# Side-chain replacements in an antibody Fv against a C-type lectin domain

The target was a C-type lectin domain-containing protein from Percomorphaceae.

Target sequence: MYFTSTMYKVLCVVDAGWRNDDCSKRRPFSCFHNGLVLVKENKTWEEAMERCRQQHRDLVSVTSESVLLETLRTSRWAQAARVWTGLRFLAGGWLWVSGETVSYQAWSPGETPQCPAWIRRCGALSLEGRRWESWDCADTLNFVCNIE

Starting Fv, with heavy (HC) and light (LC) chains each numbered sequentially: VH: EVQLQESGPSLVKPSQTLSLTCSVTGDSITLGYWSWIRKFPGNKLEYMGYIDLFGDALYHPSLKSRISITRDTSKNQYYLQLNSVTTEDTATYYCASGSGSVWGAGTTVTVSS VL: DIVLTQSPATLSVTPGDSVSLSCRASQSVSIALHWYQQKSHESPRLLIKYASTLASGIPSRFSGSGSGTDFTLSINSVETEDFGMYFCQQSRLRLKTFGGGTKLEIK

All structures and outcomes described here were predicted by a model, and none was measured experimentally.

## HC CDR1 and LC CDR3

The first design, HC Y33R, was a poorer predicted binder than the starting Fv, which remained the reference, meaning the best design so far. The tyrosine had rested against target E128. Arginine might seem a natural partner for that glutamate, but the model could not place the complex reliably, leaving no contacts to interpret.

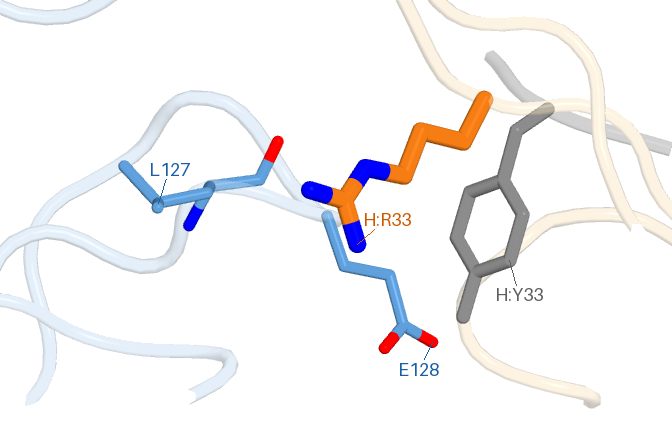
HC Y33R near target L127 and E128, with the old side chain gray, the new one orange and target residues blue. Each close-up shows one of several predicted models, with close polar atoms joined by dashes; the text counts only contacts that most of the models share.

With LC R92L, predicted binding improved, and this design became the reference. Leucine kept the backbone hydrogen bond with target A81 but gave up arginine's salt bridge to target D139 and its hydrogen bond to the T140 backbone. Those polar contacts were apparently dispensable, perhaps because they scarcely repaid the cost of stripping water from arginine.

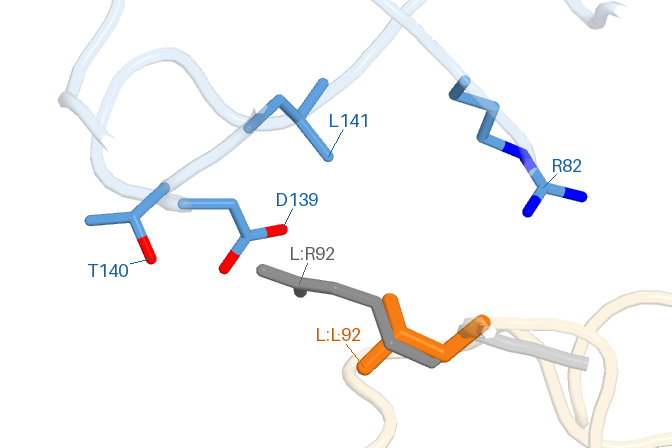
LC R92L with target R82, D139, T140 and L141.

## HC CDR2 and the CDR1 loops

HC L53A left predicted binding about unchanged and was not kept. Leucine had only grazed target L72 and R130, whereas alanine settled against R130. Next door, HC F54 traded contact with target R76 for L69. The larger side chain at position 53 seemed to add little.

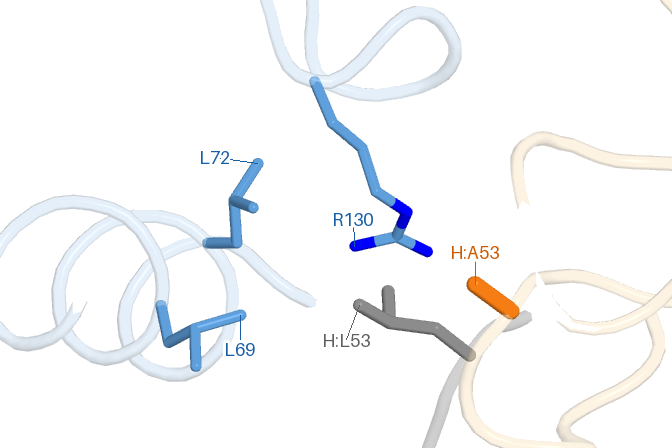
HC L53A with target L69, L72 and R130.

The predicted effect of LC S30K was strongly negative, so serine stayed. Its hydroxyl had formed a hydrogen bond to target D139, while the lysine design had no dependable bound structure. This site may need a short hydrogen-bonding group more than an opposite charge.

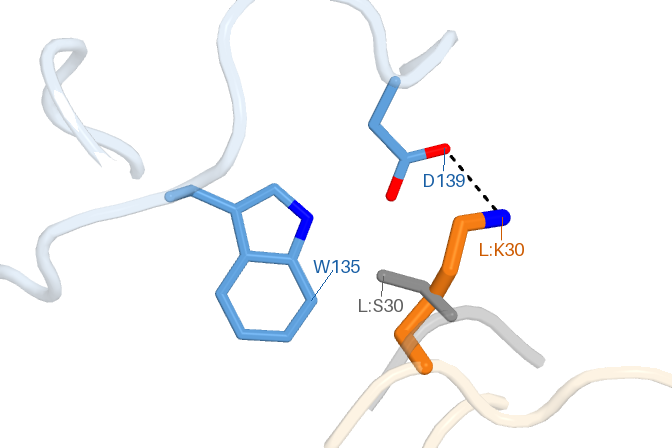
LC S30K beside target W135 and D139.

A design carrying HC Y33V was about as likely to bind, by the model, and the reference stood. Tyrosine had touched target L127 and E128 in the reference, and valine reached only E128, suggesting that the aromatic ring was not essential.

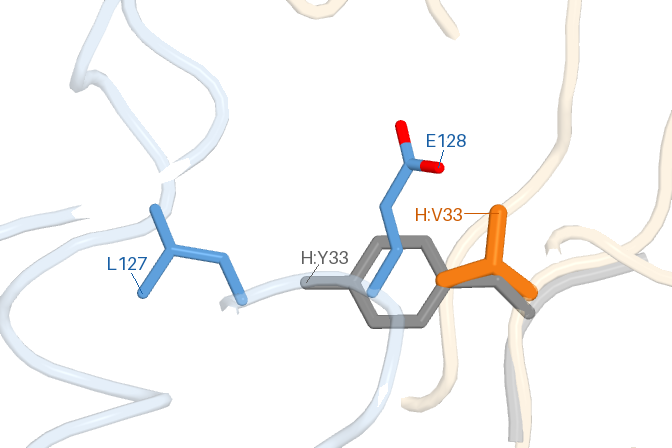
HC Y33V beside target L127 and E128.

## The target surface from L72 to R82

LC R94K gave a better predicted binder and was carried forward. Like arginine, lysine hydrogen-bonded to the backbone of target R76 and A78 and held Q79 through packing and a main-chain bond. It added a bond to the target S75 backbone and packing against A78, while leaving A80, A81 and L127. Its compact amine may have fitted this cluster of carbonyls better than the broad guanidinium group.

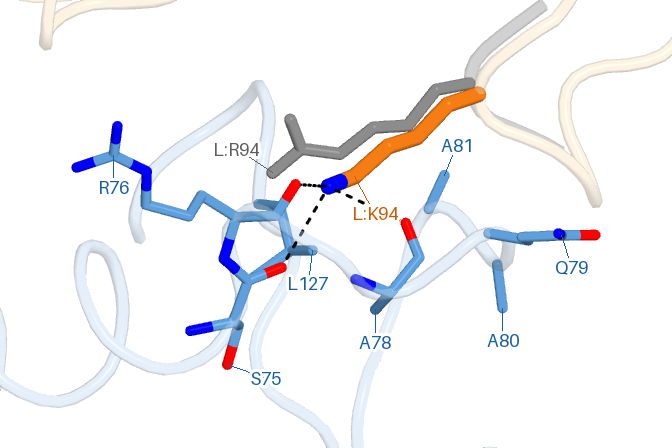
LC R94K with target S75, R76, A78, Q79, A81 and L127.

Predicted binding was sharply reduced by HC F54S, which was discarded. The phenyl ring had lain against L72 and R73 on a target helix, and serine found no lasting contact. A small polar group probably could not replace the ring's cover over the leucine and the arginine's hydrocarbon stem.

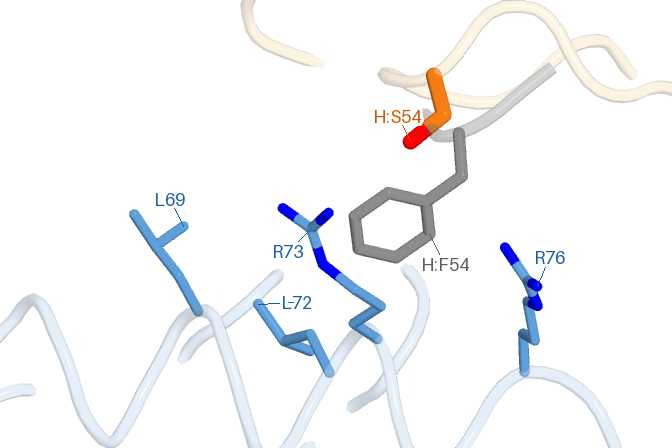
HC F54S with target L69, L72, R73 and R76.

LC Y50H made the Fv less likely to bind, by the model, and tyrosine was retained. Tyrosine had hydrogen-bonded to target R82 and E133 and leaned on W135, but histidine engaged only E133. New contacts appeared elsewhere: HC Y33 with the target L127 backbone, HC F54 with target R76, and LC A32 with target W135. They apparently did not make up for the shorter ring's lost reach.

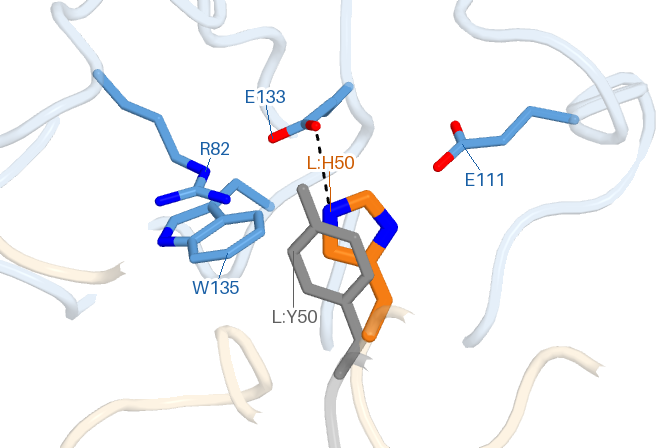
LC Y50H with target R82, E111, E133 and W135.

LC K94Y produced a far poorer predicted binder, leaving the reference as it was. Lysine had bonded to the backbone of target S75, R76, A78 and Q79. With tyrosine, no trustworthy arrangement of the complex emerged, so a poor fit of the rigid ring in this loop was only a possible explanation.

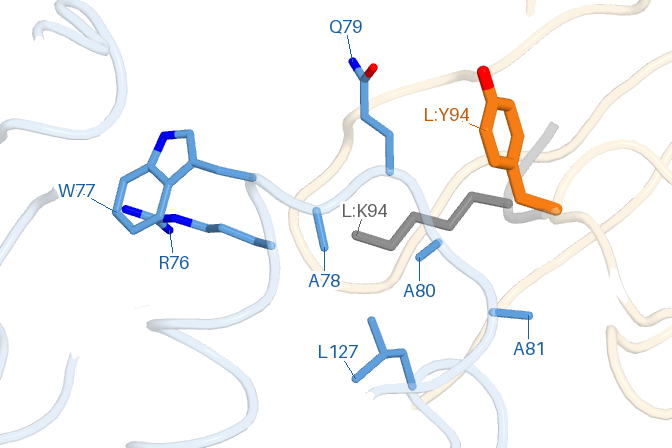
LC K94Y beside target residues R76 to A81 and L127.

## Around target L127 and E128

The replacement HC G98Y, in CDR3, had a negative predicted effect and was dropped. Glycine had hardly reached target E128. Tyrosine pressed against both L127 and E128, and HC S99 also met E128, but that glutamate lost its contact with HC Y33 and its salt bridge to LC K96. The added bulk seemed to displace more useful interactions than it supplied.

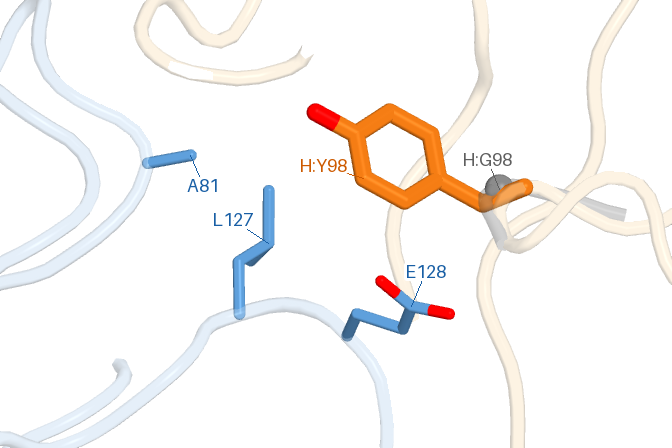
HC G98Y with target A81, L127 and E128.

LC K94M improved predicted binding and gave the next reference. Methionine kept the main-chain bond with target Q79 but exchanged lysine's other hydrogen bonds for packing against target A81, L127 and E128. Meanwhile, HC D56 gained contact with target W77, LC Y50 packed against target E133, and LC S91 added a hydrogen bond to target R82. A flexible, uncharged chain plausibly suited the nonpolar patch formed by target A81 and L127.

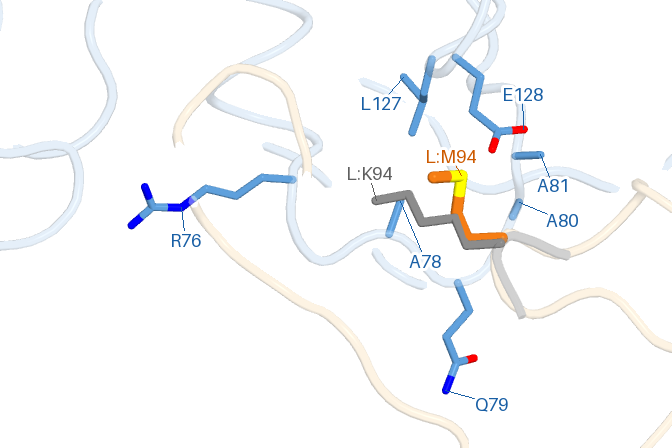
LC K94M with target R76, A78, Q79, A81, L127 and E128.

With HC Y33W, the Fv was less likely to bind, by the model, so the replacement was set aside. Tryptophan preserved tyrosine's contacts with target L127 and E128 and added a hydrogen bond to the L127 backbone. However, LC M94 shifted from target E128 to A80, and HC D56 lost target W77. The larger ring may have disturbed the surrounding fit.

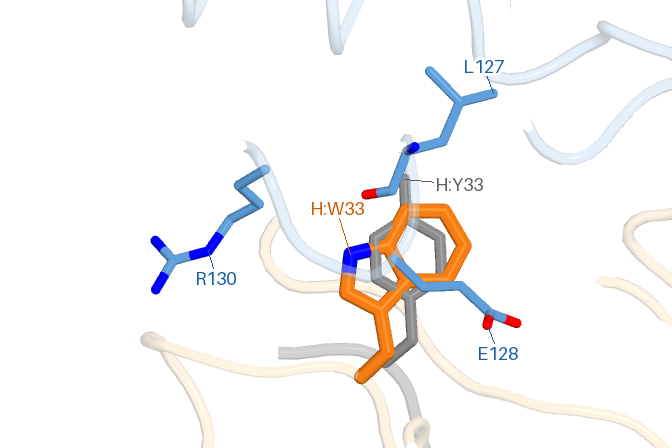
HC Y33W with target L127, E128 and R130.

## Target R82 and the stretch from E128 to L141

The predicted effect of LC L92F was positive, and the design became the reference. Leucine's contact had been confined to the backbone bond with target A81. Phenylalanine kept this and extended to target W135 and L141, although LC Y50 lost its own contact with W135. Burying an aromatic ring against these hydrophobic residues probably accounted for the gain.

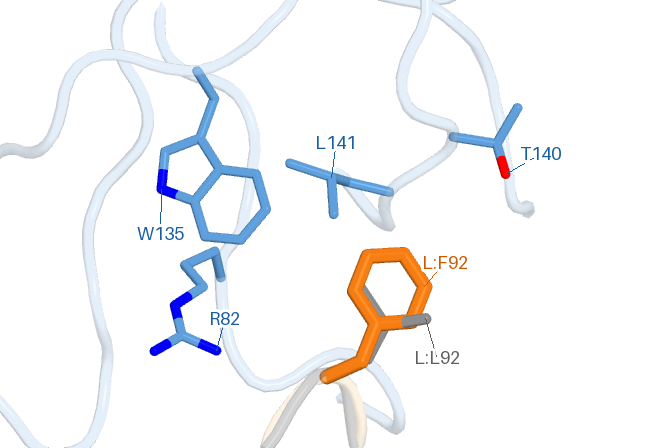
LC L92F with target R82, W135, T140 and L141.

HC G98S was roughly neutral for predicted binding, and glycine stayed. Where glycine had only brushed target E128, serine lay against it and formed a hydrogen bond. That bond may simply have replaced one to water.

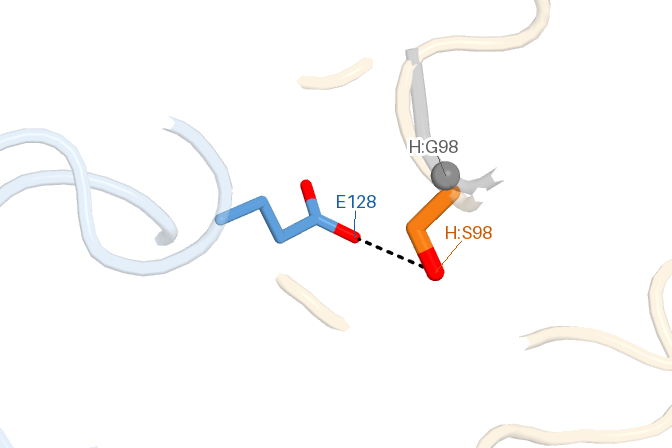
HC G98S beside target E128.

LC S91W greatly reduced predicted binding and was rejected. The backbone bond to target R82 survived, but the bond from serine's side chain disappeared. LC F92 also lost target W135, which returned to LC Y50. The bulky indole likely upset the way LC CDR3 sat on the target.

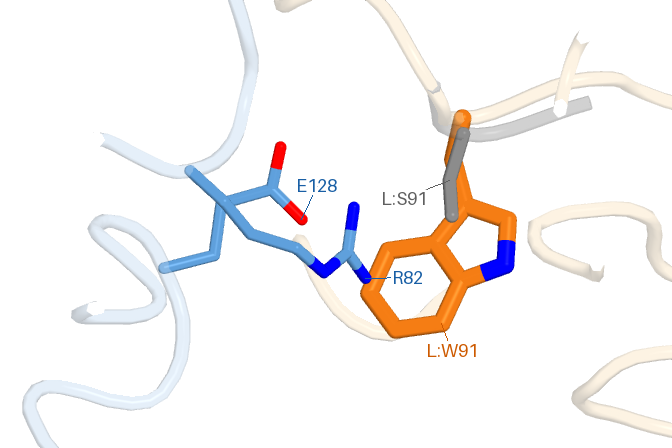
LC S91W beside target R82 and E128.

The LC Y50L design was a poorer predicted binder and did not displace the reference. Tyrosine had hydrogen-bonded to target R82 and E133, whereas leucine merely skimmed them. Together with the histidine result, this suggested that the position needed both length and a polar tip.

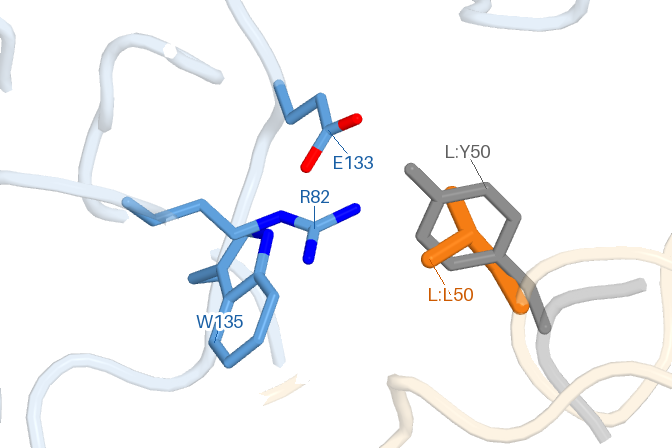
LC Y50L with target R82, E133 and W135.

## The whole interface

The best design overall carried LC R92F and LC R94M relative to the starting Fv, reached by way of leucine and lysine respectively. It was a far better predicted binder than the start, and its interface was modelled with confidence.

Final sequence: VH: EVQLQESGPSLVKPSQTLSLTCSVTGDSITLGYWSWIRKFPGNKLEYMGYIDLFGDALYHPSLKSRISITRDTSKNQYYLQLNSVTTEDTATYYCASGSGSVWGAGTTVTVSS VL: DIVLTQSPATLSVTPGDSVSLSCRASQSVSIALHWYQQKSHESPRLLIKYASTLASGIPSRFSGSGSGTDFTLSINSVETEDFGMYFCQQSFLMLKTFGGGTKLEIK

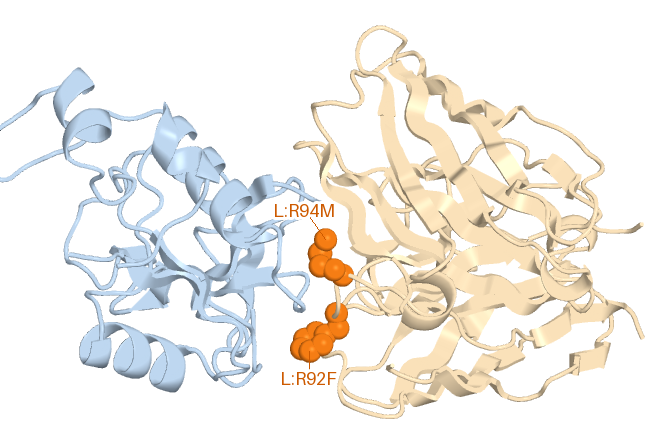
The final complex, with the target pale blue, the Fv pale orange and the side chains from LC R92F and R94M as orange spheres.

The predictions favored hydrophobic side chains on an LC CDR3 that kept its backbone bonds to target Q79, A81 and R82. LC 92 did best with an aromatic ring against target W135 and L141, and LC 94 with flexible methionine against target A81, L127 and E128. On the target helix, the ring of HC F54 was strongly preferred to serine.

Among polar contacts, the model favored small hydroxyl side chains at LC S30 and LC S91, facing target D139 and R82 respectively, and tyrosine at LC 50, spanning target R82 and E133. Salt bridges from HC D56 to target R76 and from LC K96 to target E128 were present in the best design, though neither position was varied.

Alanine at HC 53, valine at HC 33 and serine at HC 98 were tolerated without benefit. The predictions argued against large rings at LC 91, LC 94 and HC 98, and against tryptophan at HC 33. They also disfavored long, positively charged side chains at HC 33 and LC 30, even though each position faced an acidic target residue.